The target was a SnoaL-like polyketide cyclase from Bacillales.

Target sequence: MSTMEQKKVETITAFIEDVANRHVLEKTDQFFVPQMIEAFTDRRFTVDEILVQGEKVIARMFMTAVHAGHFAGNPPTGKTVKATQFREFRVIDGKIIEHHGWFDTATLLPQIKA

Starting binder, a nanobody numbered sequentially along its chain: QVQLQESGGGLVQPGGSLRLSCAASGTTVSNKPMGWYRQAPGKERELVASIFRYDITYYAESVEGRFTISRDNVKNTLYLQMNSLKPEDTAMYYCRDYKTDSWGQGTQVTVSS

The two are predicted to dock like this:
Amino acid sequence: MSTMEQKKVETITAFIEDVANRHVLEKTDQFFVPQMIEAFTDRRFTVDEILVQGEKVIARMFMTAVHAGHFAGNPPTGKTVKATQFREFRVIDGKIIEHHGWFDTATLLPQIKA
Amino acid sequence: QVQLQESGGGLVQPGGSLRLSCAASGTTVSNKPMGWYRQAPGKERELVASIFRYDITYYAESVEGRFTISRDNVKNTLYLQMNSLKPEDTAMYYCRDYKTDSWGQGTQVTVSS
């Protein structure tokens, strides 16, 4: 991995894992709705794997949270959930200029059913 | 103990400029993630700009091209240069050290004609 690629990896890891930046991440999720923020508390993001190609950075990451509110027809269960997300970034001329993500709902929804 | 102290806020007319400073003690501003946030009355606190290791930056779309985050490692101070100020930039501005999750007390910026 080149020095330039390593700098992108370190920066994007910090961007994802900083708790205060989660509002920025959540606004760019493809299926994000405000109800998800209210239903899943103590949300934390961790990076699993990062791939860099040119100006693009692709991260596989996890959200862990507590199911504490109504979501998708399910009342709160109190369970801890772990959902996979993929997120795409563009880093150009020393700036993160664009990012968006996709949650794996196929693994999230079964975790909150009775 | 990490302490962050913001200064440089004030009252300014639309189109004006201000430079905010965040003096750090108990930590360094060099080579680590730091940021500026703002909160207007009745609104959620929002990210304005971040500077990461190696000085890679991120700006909220609403301030891109008008605001510049920077730091002076000798003075151990984080800056936010704010140009072309608009009334919607009116807010309390906070600096933050991401590694320690430390916040300053805030400095008020008011943009009104």
């Amino acid at each position: 991995m080149s020095t330039m690629e390593q700098k992108k990896v370190e920066t994007i890891t910090a961007f994802i894992e900083d708790v205060a930046n989660r509002h920025v991440l959540e606004k760019t999720d493809q299926f994000f709705v405000p109800q998800m923020i209210e239903a899943f508390t103590d949300r934390r993001f961790t990076v699993d794997e990062i791939l860099v190609q040119g100006e693009k950075v692709i991260a596989r990451m996890f959200m862990t949270a507590v199911h504490a509110g109504h979501f998708a027809g399910n009342p709160p269960t109190g369970k801890t959930v772990k959902a996979t997300q993929f997120r795409e970034f563009r880093v150009i001329d020393g700036k993160i200029i664009e990012h968006h993500g996709w949650f794996d709902t196929a693994t999230l929804l079964p975790q909150i059913k009775a | 103990q990490v302490q962050l102290q913001e200064s440089g806020g004030g009252l300014v007319q639309p189109g004006g400029s201000l430079r905010l400073s965040c003096a750090a003690s108990g930590t360094t501003v060099s080579n680590k993630p730091m940021g500026w946030y703002r909160q207007a009355p009745g609104k959620e606190r929002e990210l304005v700009a971040s500077i990461f290791r190696y000085d890679i930056t991120y700006y909220a779309e609403s301030v891109e091209g008008r605001f510049t985050i920077s730091r002076d490692n000798v003075k151990n101070t984080l800056y936010l240069q704010m140009n072309s100020l608009k009334p919607e930039d009116t807010a309390m501005y906070y600096c933050r050290d991401y590694k320690t999750d430390s916040w300053g007390q805030g400095t008020q910026v008011t943009v009104s004609s």

All structures and outcomes described here were computed predictions, untested by experiment.

## Candidate 1: F52G

F52G removed the side chain of the binder's Phe52, in CDR2, which lay against the target's helical residues Thr11, Ala14 and Phe15. The candidate scored far below the starting design and had no reliable predicted placement. Glycine probably left a nonpolar surface uncovered and loosened the loop.

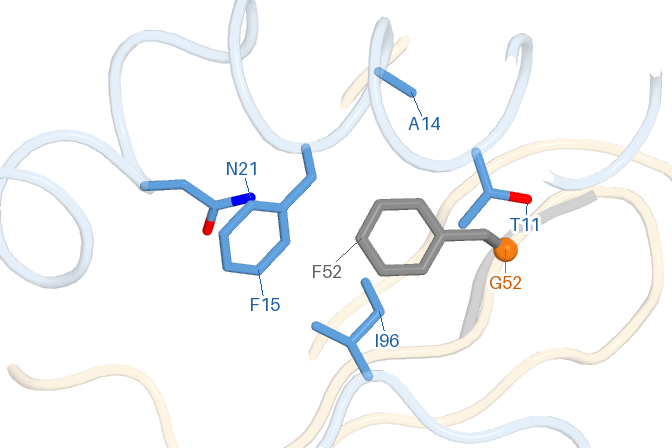
F52G overlaid on the earlier pose near target Thr11, Ala14 and Phe15, with the old side chain gray, the new residue orange and the target's residues blue. Each close-up shows one of several predicted models, with close polar atoms joined by dashes; the discussion ignores those that don't recur across predictions.

## Candidate 2: I56R

The binder's Ile56, also in CDR2, fitted against target Thr11, Gly94 and Lys95, and I56R replaced it with a long cation. This candidate fell far below the starting design, with its binding mode unresolved. Arginine presumably suited neither the space nor a neighborhood already carrying positive charge.

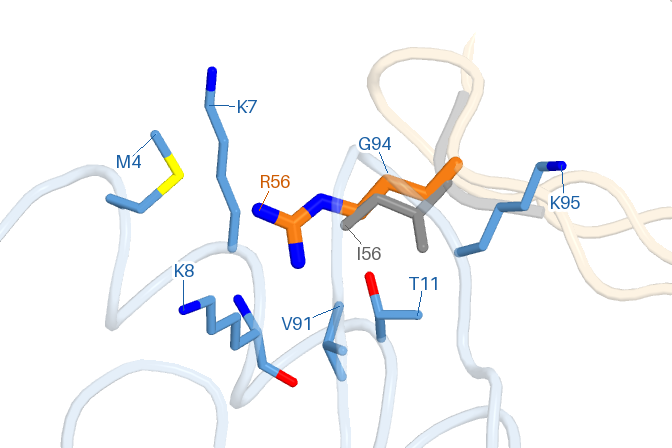
I56R overlaid on the earlier pose near target Thr11, Gly94 and Lys95.

## Candidate 3: I56L

I56L exchanged the same isoleucine, between target Thr11, Gly94 and Lys95, for its isomer. The score was far below that of the starting design, and no dependable complex emerged. Size and hydrophobicity were essentially preserved, so shape was the likely cause: isoleucine branches at the β-carbon, leucine one atom farther out.

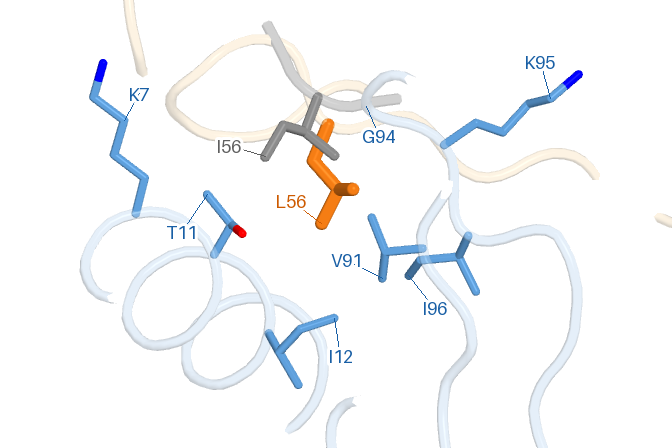
I56L beside target Thr11, Gly94 and Lys95.

## Candidate 4: F52Y

F52Y added a hydroxyl to the binder ring that covered target Thr11, Ala14 and Phe15. It scored about level with the starting design and was not kept. Tyr52 retained those contacts and formed a hydrogen bond to target Asn21. The ring seemed to do the work, while the new bond may only have repaid the cost of taking the hydroxyl out of water.

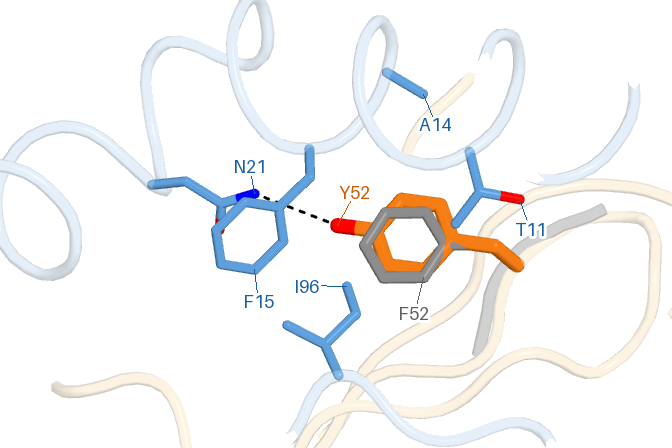
F52Y among target Thr11, Ala14, Phe15 and Asn21.

## Candidate 5: Y54F

Tyr54 in the binder's CDR2 rested on target Lys7 and Glu10 and hydrogen-bonded to the latter; Y54F took away its hydroxyl. The score hardly moved, and the starting design stayed in place. Phe54 lost the hydrogen bond but still lay on both residues, suggesting that the six-membered ring mattered more than its polar tip.

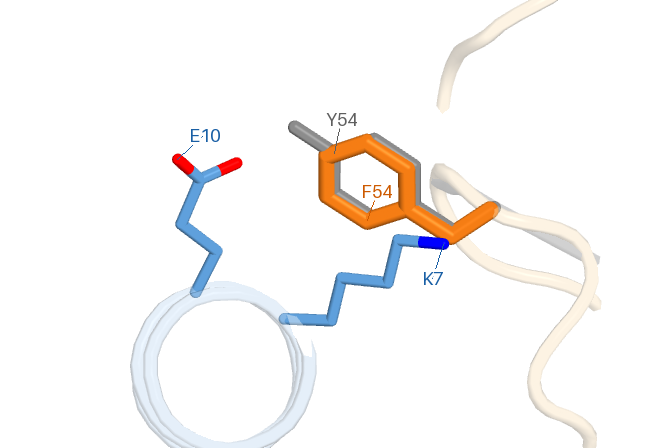
Y54F beside target Lys7 and Glu10.

## Candidate 6: P33N

P33N altered CDR1, where the binder's Pro33 only grazed target Ala14. The candidate scored above the starting design and became the best design so far. Asn33 made equally slight contact with Ala14, so its contacts did not explain the gain. Releasing proline's backbone constraint may have let the binder settle differently.

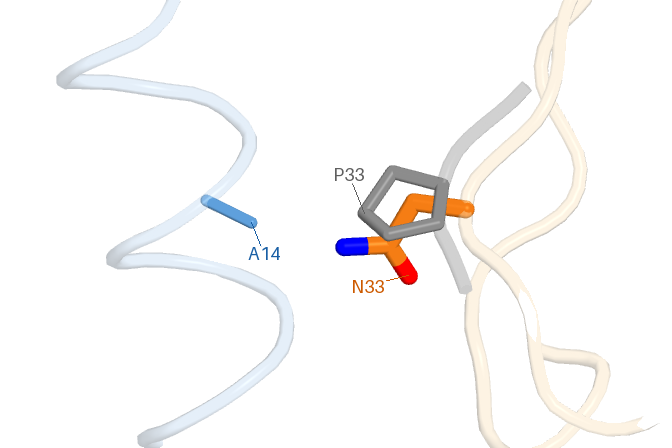
P33N near target Ala14.

## Candidate 7: Y58R

With Asn33 in place, the binder's Tyr58 in CDR2 met a hydrophobic patch of target Phe15, Val24 and Ile96. Y58R put arginine there. It scored far below the best design so far, and its position on the target was uncertain. A flexible, charged side chain was probably a poor substitute for a broad ring on this surface.

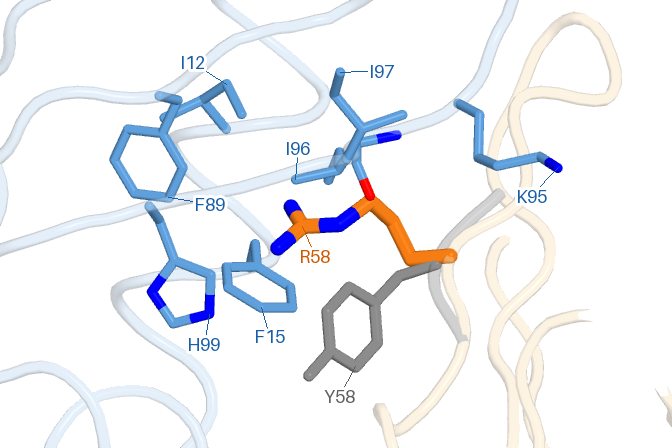
Y58R overlaid on the earlier pose near target Phe15, Ile96 and His99.

## Candidate 8: I56R

I56R was tried again, now alongside Asn33, in a design whose Ile56 touched target Lys8, Thr11 and Gly94. Once more the candidate landed far below the best design so far, without a trustworthy pose. The CDR1 change had apparently made no room for a long, charged residue here.

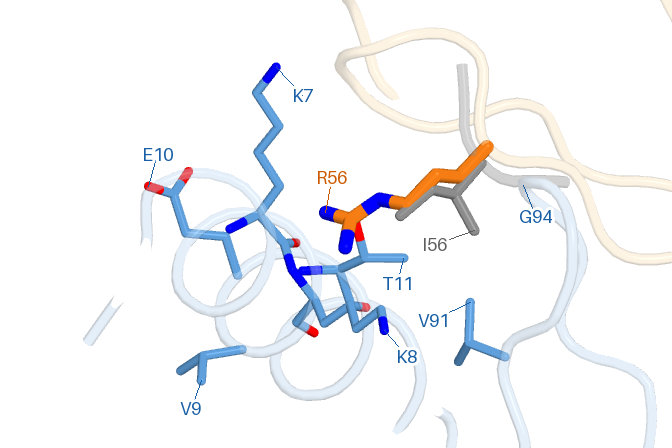
I56R overlaid on the earlier pose near target Lys8, Thr11 and Gly94.

## Candidate 9: Y58V

Y58V placed a small hydrophobic residue where the binder's tyrosine met target Phe15, Val24 and Ile96. The result was far below the best design so far, and the complex was poorly defined. Valine matched the patch in polarity but probably lacked the reach to cover it.

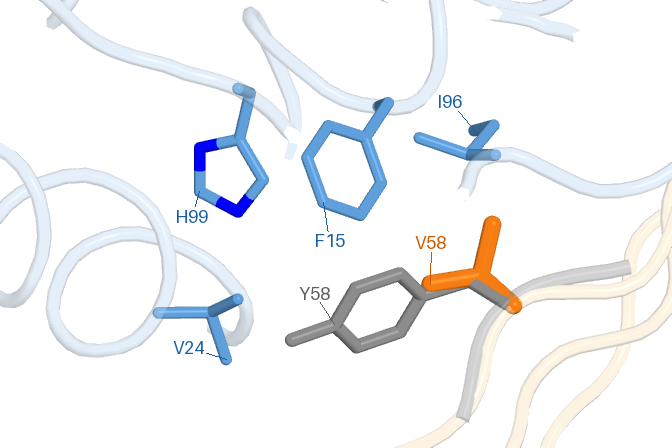
Y58V overlaid on the earlier pose near target Phe15, Val24 and Ile96.

## Candidate 10: Y58H

Y58H offered a different aromatic ring in place of the tyrosine lying on target Phe15, Val24 and Ile96. It too scored far below the best design so far and yielded no convincing arrangement. Aromaticity alone seemed insufficient, since imidazole is smaller and more polar than tyrosine's ring.

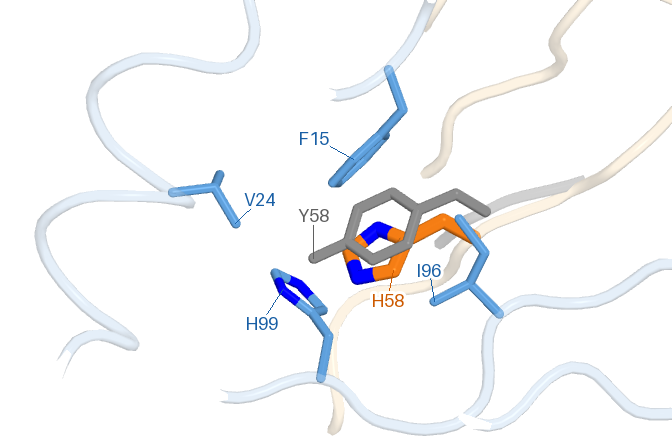
Y58H beside target Phe15, Val24 and Ile96.

## Candidate 11: I56A

I56A trimmed the binder's Ile56, in contact with target Lys8, Thr11 and Gly94, to a methyl group. The score dropped far below the best design so far, and the binder could not be placed with confidence. Alanine probably left empty the space that the branched side chain had filled.

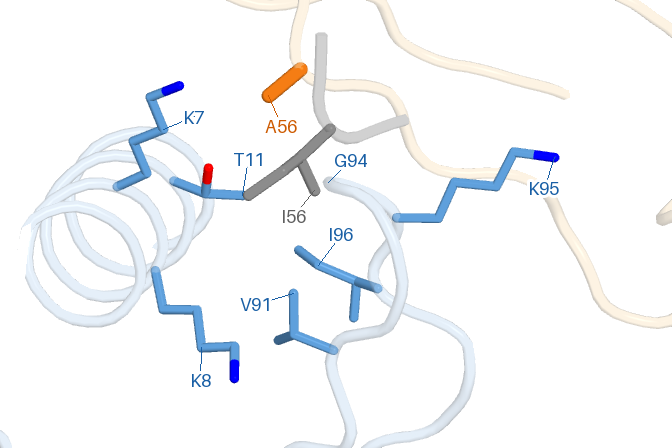
I56A near target Lys8, Thr11 and Gly94.

## Candidate 12: Y58A

Y58A deleted the binder ring facing target Phe15, Val24 and Ile96. This candidate finished far below the best design so far, with no credible docked structure. Alanine added neither charge nor bulk, which pointed to loss of the tyrosine itself as the problem shared by the substitutions here.

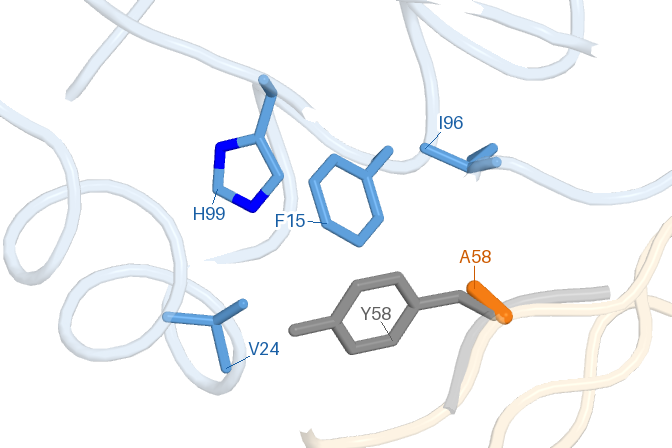
Y58A overlaid on the earlier pose near target Phe15, Val24 and Ile96.

## Candidate 13: Y54H

Y54H substituted histidine for the binder tyrosine that lay along target Lys7 and Glu10 and hydrogen-bonded to Glu10. It scored far below the best design so far, leaving the pose in doubt. Because phenylalanine had been tolerated, losing that bond was an unlikely explanation. The smaller, more polar ring probably sat less well on the aliphatic stems of the two target residues.

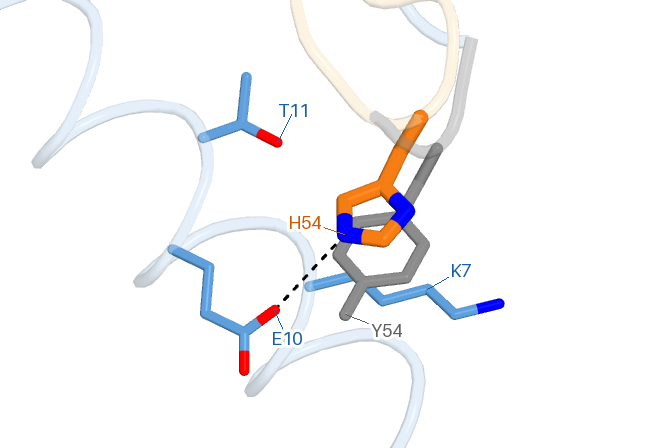
Y54H beside target Lys7, Glu10 and Thr11.

## Candidate 14: T57V

The binder's Thr57, in CDR2, paired backbone to backbone with target Gly94 and Ile96 and made a further hydrogen bond to the Gly94 backbone. T57V swapped its hydroxyl for a methyl. The candidate scored above the best design so far and took its place, carrying Asn33 and Val57 forward.

Val57 kept the backbone pairing, gave up the extra bond and leaned against target Lys95. Valine favors extended backbones and could cover the lysine's hydrocarbon stem, either of which may have helped. Contacts also shifted elsewhere. Binder Tyr37 left target Ala20 and Asn21 to hydrogen-bond with the Val19 backbone, binder Leu47 moved from Val24 to Val19, and binder Phe52 also reached Val19. The gain may therefore not have been purely local.

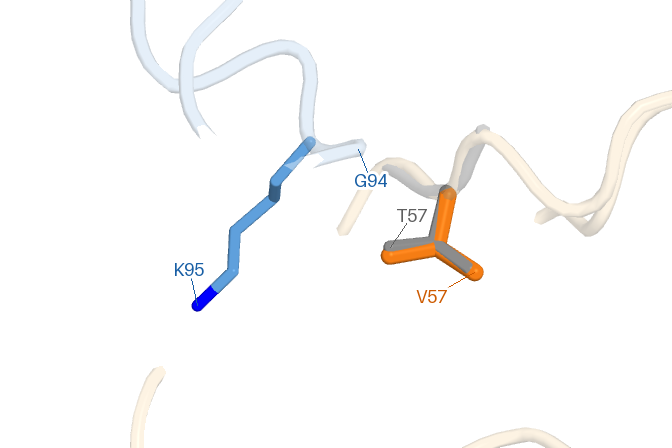
T57V beside target Gly94 and Lys95.

## Candidate 15: I56S

In the updated design, the binder's Ile56 lay against target Thr11, Gly94 and Lys95; I56S made it small and polar. The score came out far below the best design so far, and no reliable pose was found. Like alanine, serine probably underfilled the site, and its hydroxyl apparently offered no compensation.

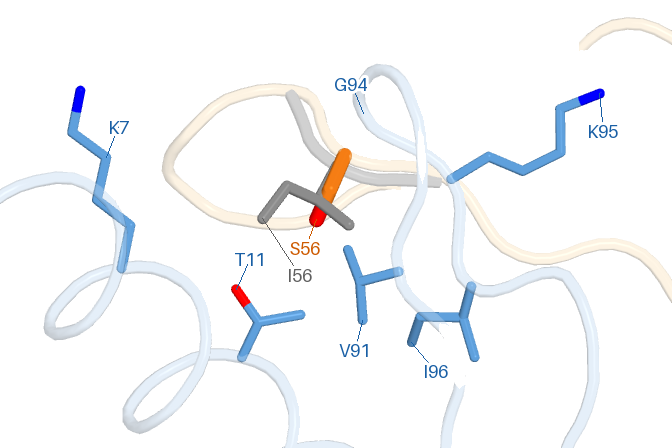
I56S overlaid on the earlier pose near target Thr11, Gly94 and Lys95.

## Candidate 16: I56H

I56H brought a flat, polar ring to the isoleucine's place among target Thr11, Gly94 and Lys95. This candidate also scored far below the best design so far, with an uncertain binding mode. Larger, smaller and isomeric replacements had now fared alike, suggesting a need for isoleucine's particular nonpolar shape.

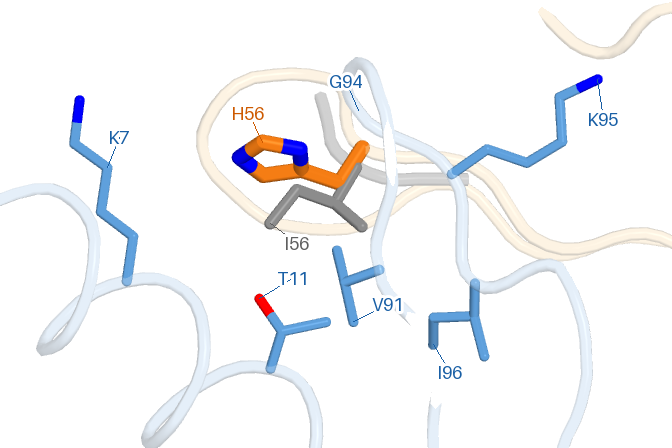
I56H overlaid on the earlier pose near target Thr11, Gly94 and Lys95.

## Candidate 17: S50K

Ser50 in the binder's CDR2 just brushed target Val19, and S50K lengthened it to lysine. The candidate fell far below the best design so far and gave no well-defined complex. Although target Asp18 was nearby, lysine may have crowded the interface or buried its charge beside Phe15 and Val19. Slight contact did not necessarily mean spare room.

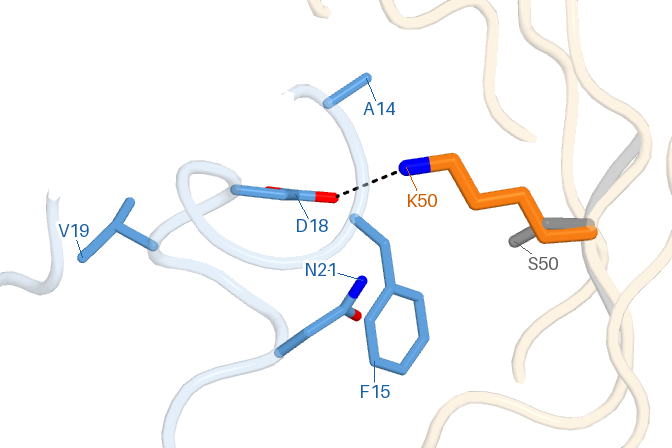
S50K near target Phe15, Asp18 and Val19.

## What the predictions favored

The best design overall was P33N/T57V, which scored far above the starting design and had a confidently predicted interface.

Final sequence: QVQLQESGGGLVQPGGSLRLSCAASGTTVSNKNMGWYRQAPGKERELVASIFRYDIVYYAESVEGRFTISRDNVKNTLYLQMNSLKPEDTAMYYCRDYKTDSWGQGTQVTVSS

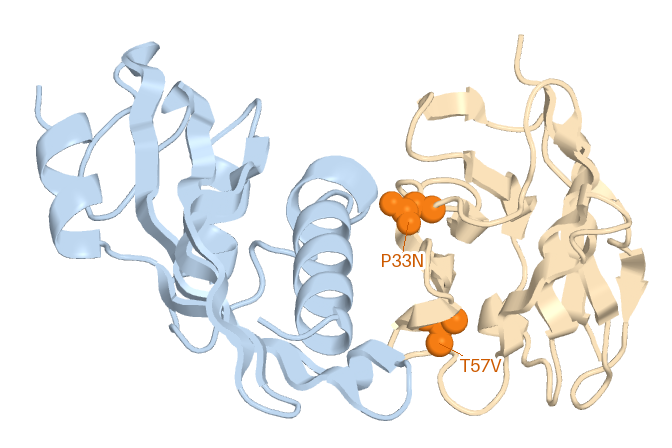
The whole final complex, with the target pale blue, the binder pale orange and the substituted side chains as orange spheres.

The predictions favored a binder whose CDR2 carried the interface through closely fitted side chains. Position 52 suited phenylalanine or tyrosine over target Thr11, Ala14 and Phe15, and position 54 accepted the same two rings along Lys7 and Glu10. Of the residues tried, only isoleucine served at 56, between target Thr11 and the Gly94–Lys95 segment, and only tyrosine at 58, on Phe15 and Ile96. Valine was preferred to threonine at 57, where the backbone paired with target Gly94 and Ile96. In CDR1, asparagine was preferred to proline at 33, for unclear reasons.

Around this core, binder Tyr37, Leu47 and Tyr98 met target Val19. Modelled salt bridges joined binder Arg53 to target Glu10, and binder Glu44, Glu61 and Glu64 to target Arg22, Lys27 and Lys95, respectively, though no substitution tested their value.

The changes to avoid were removing the ring at 52, histidine at 54, 56 or 58, positive charge at 50, 56 or 58, small residues at 56 or 58, and even leucine at 56. For predicted binding, shape and nonpolar coverage appeared to count for more than individual side-chain hydrogen bonds.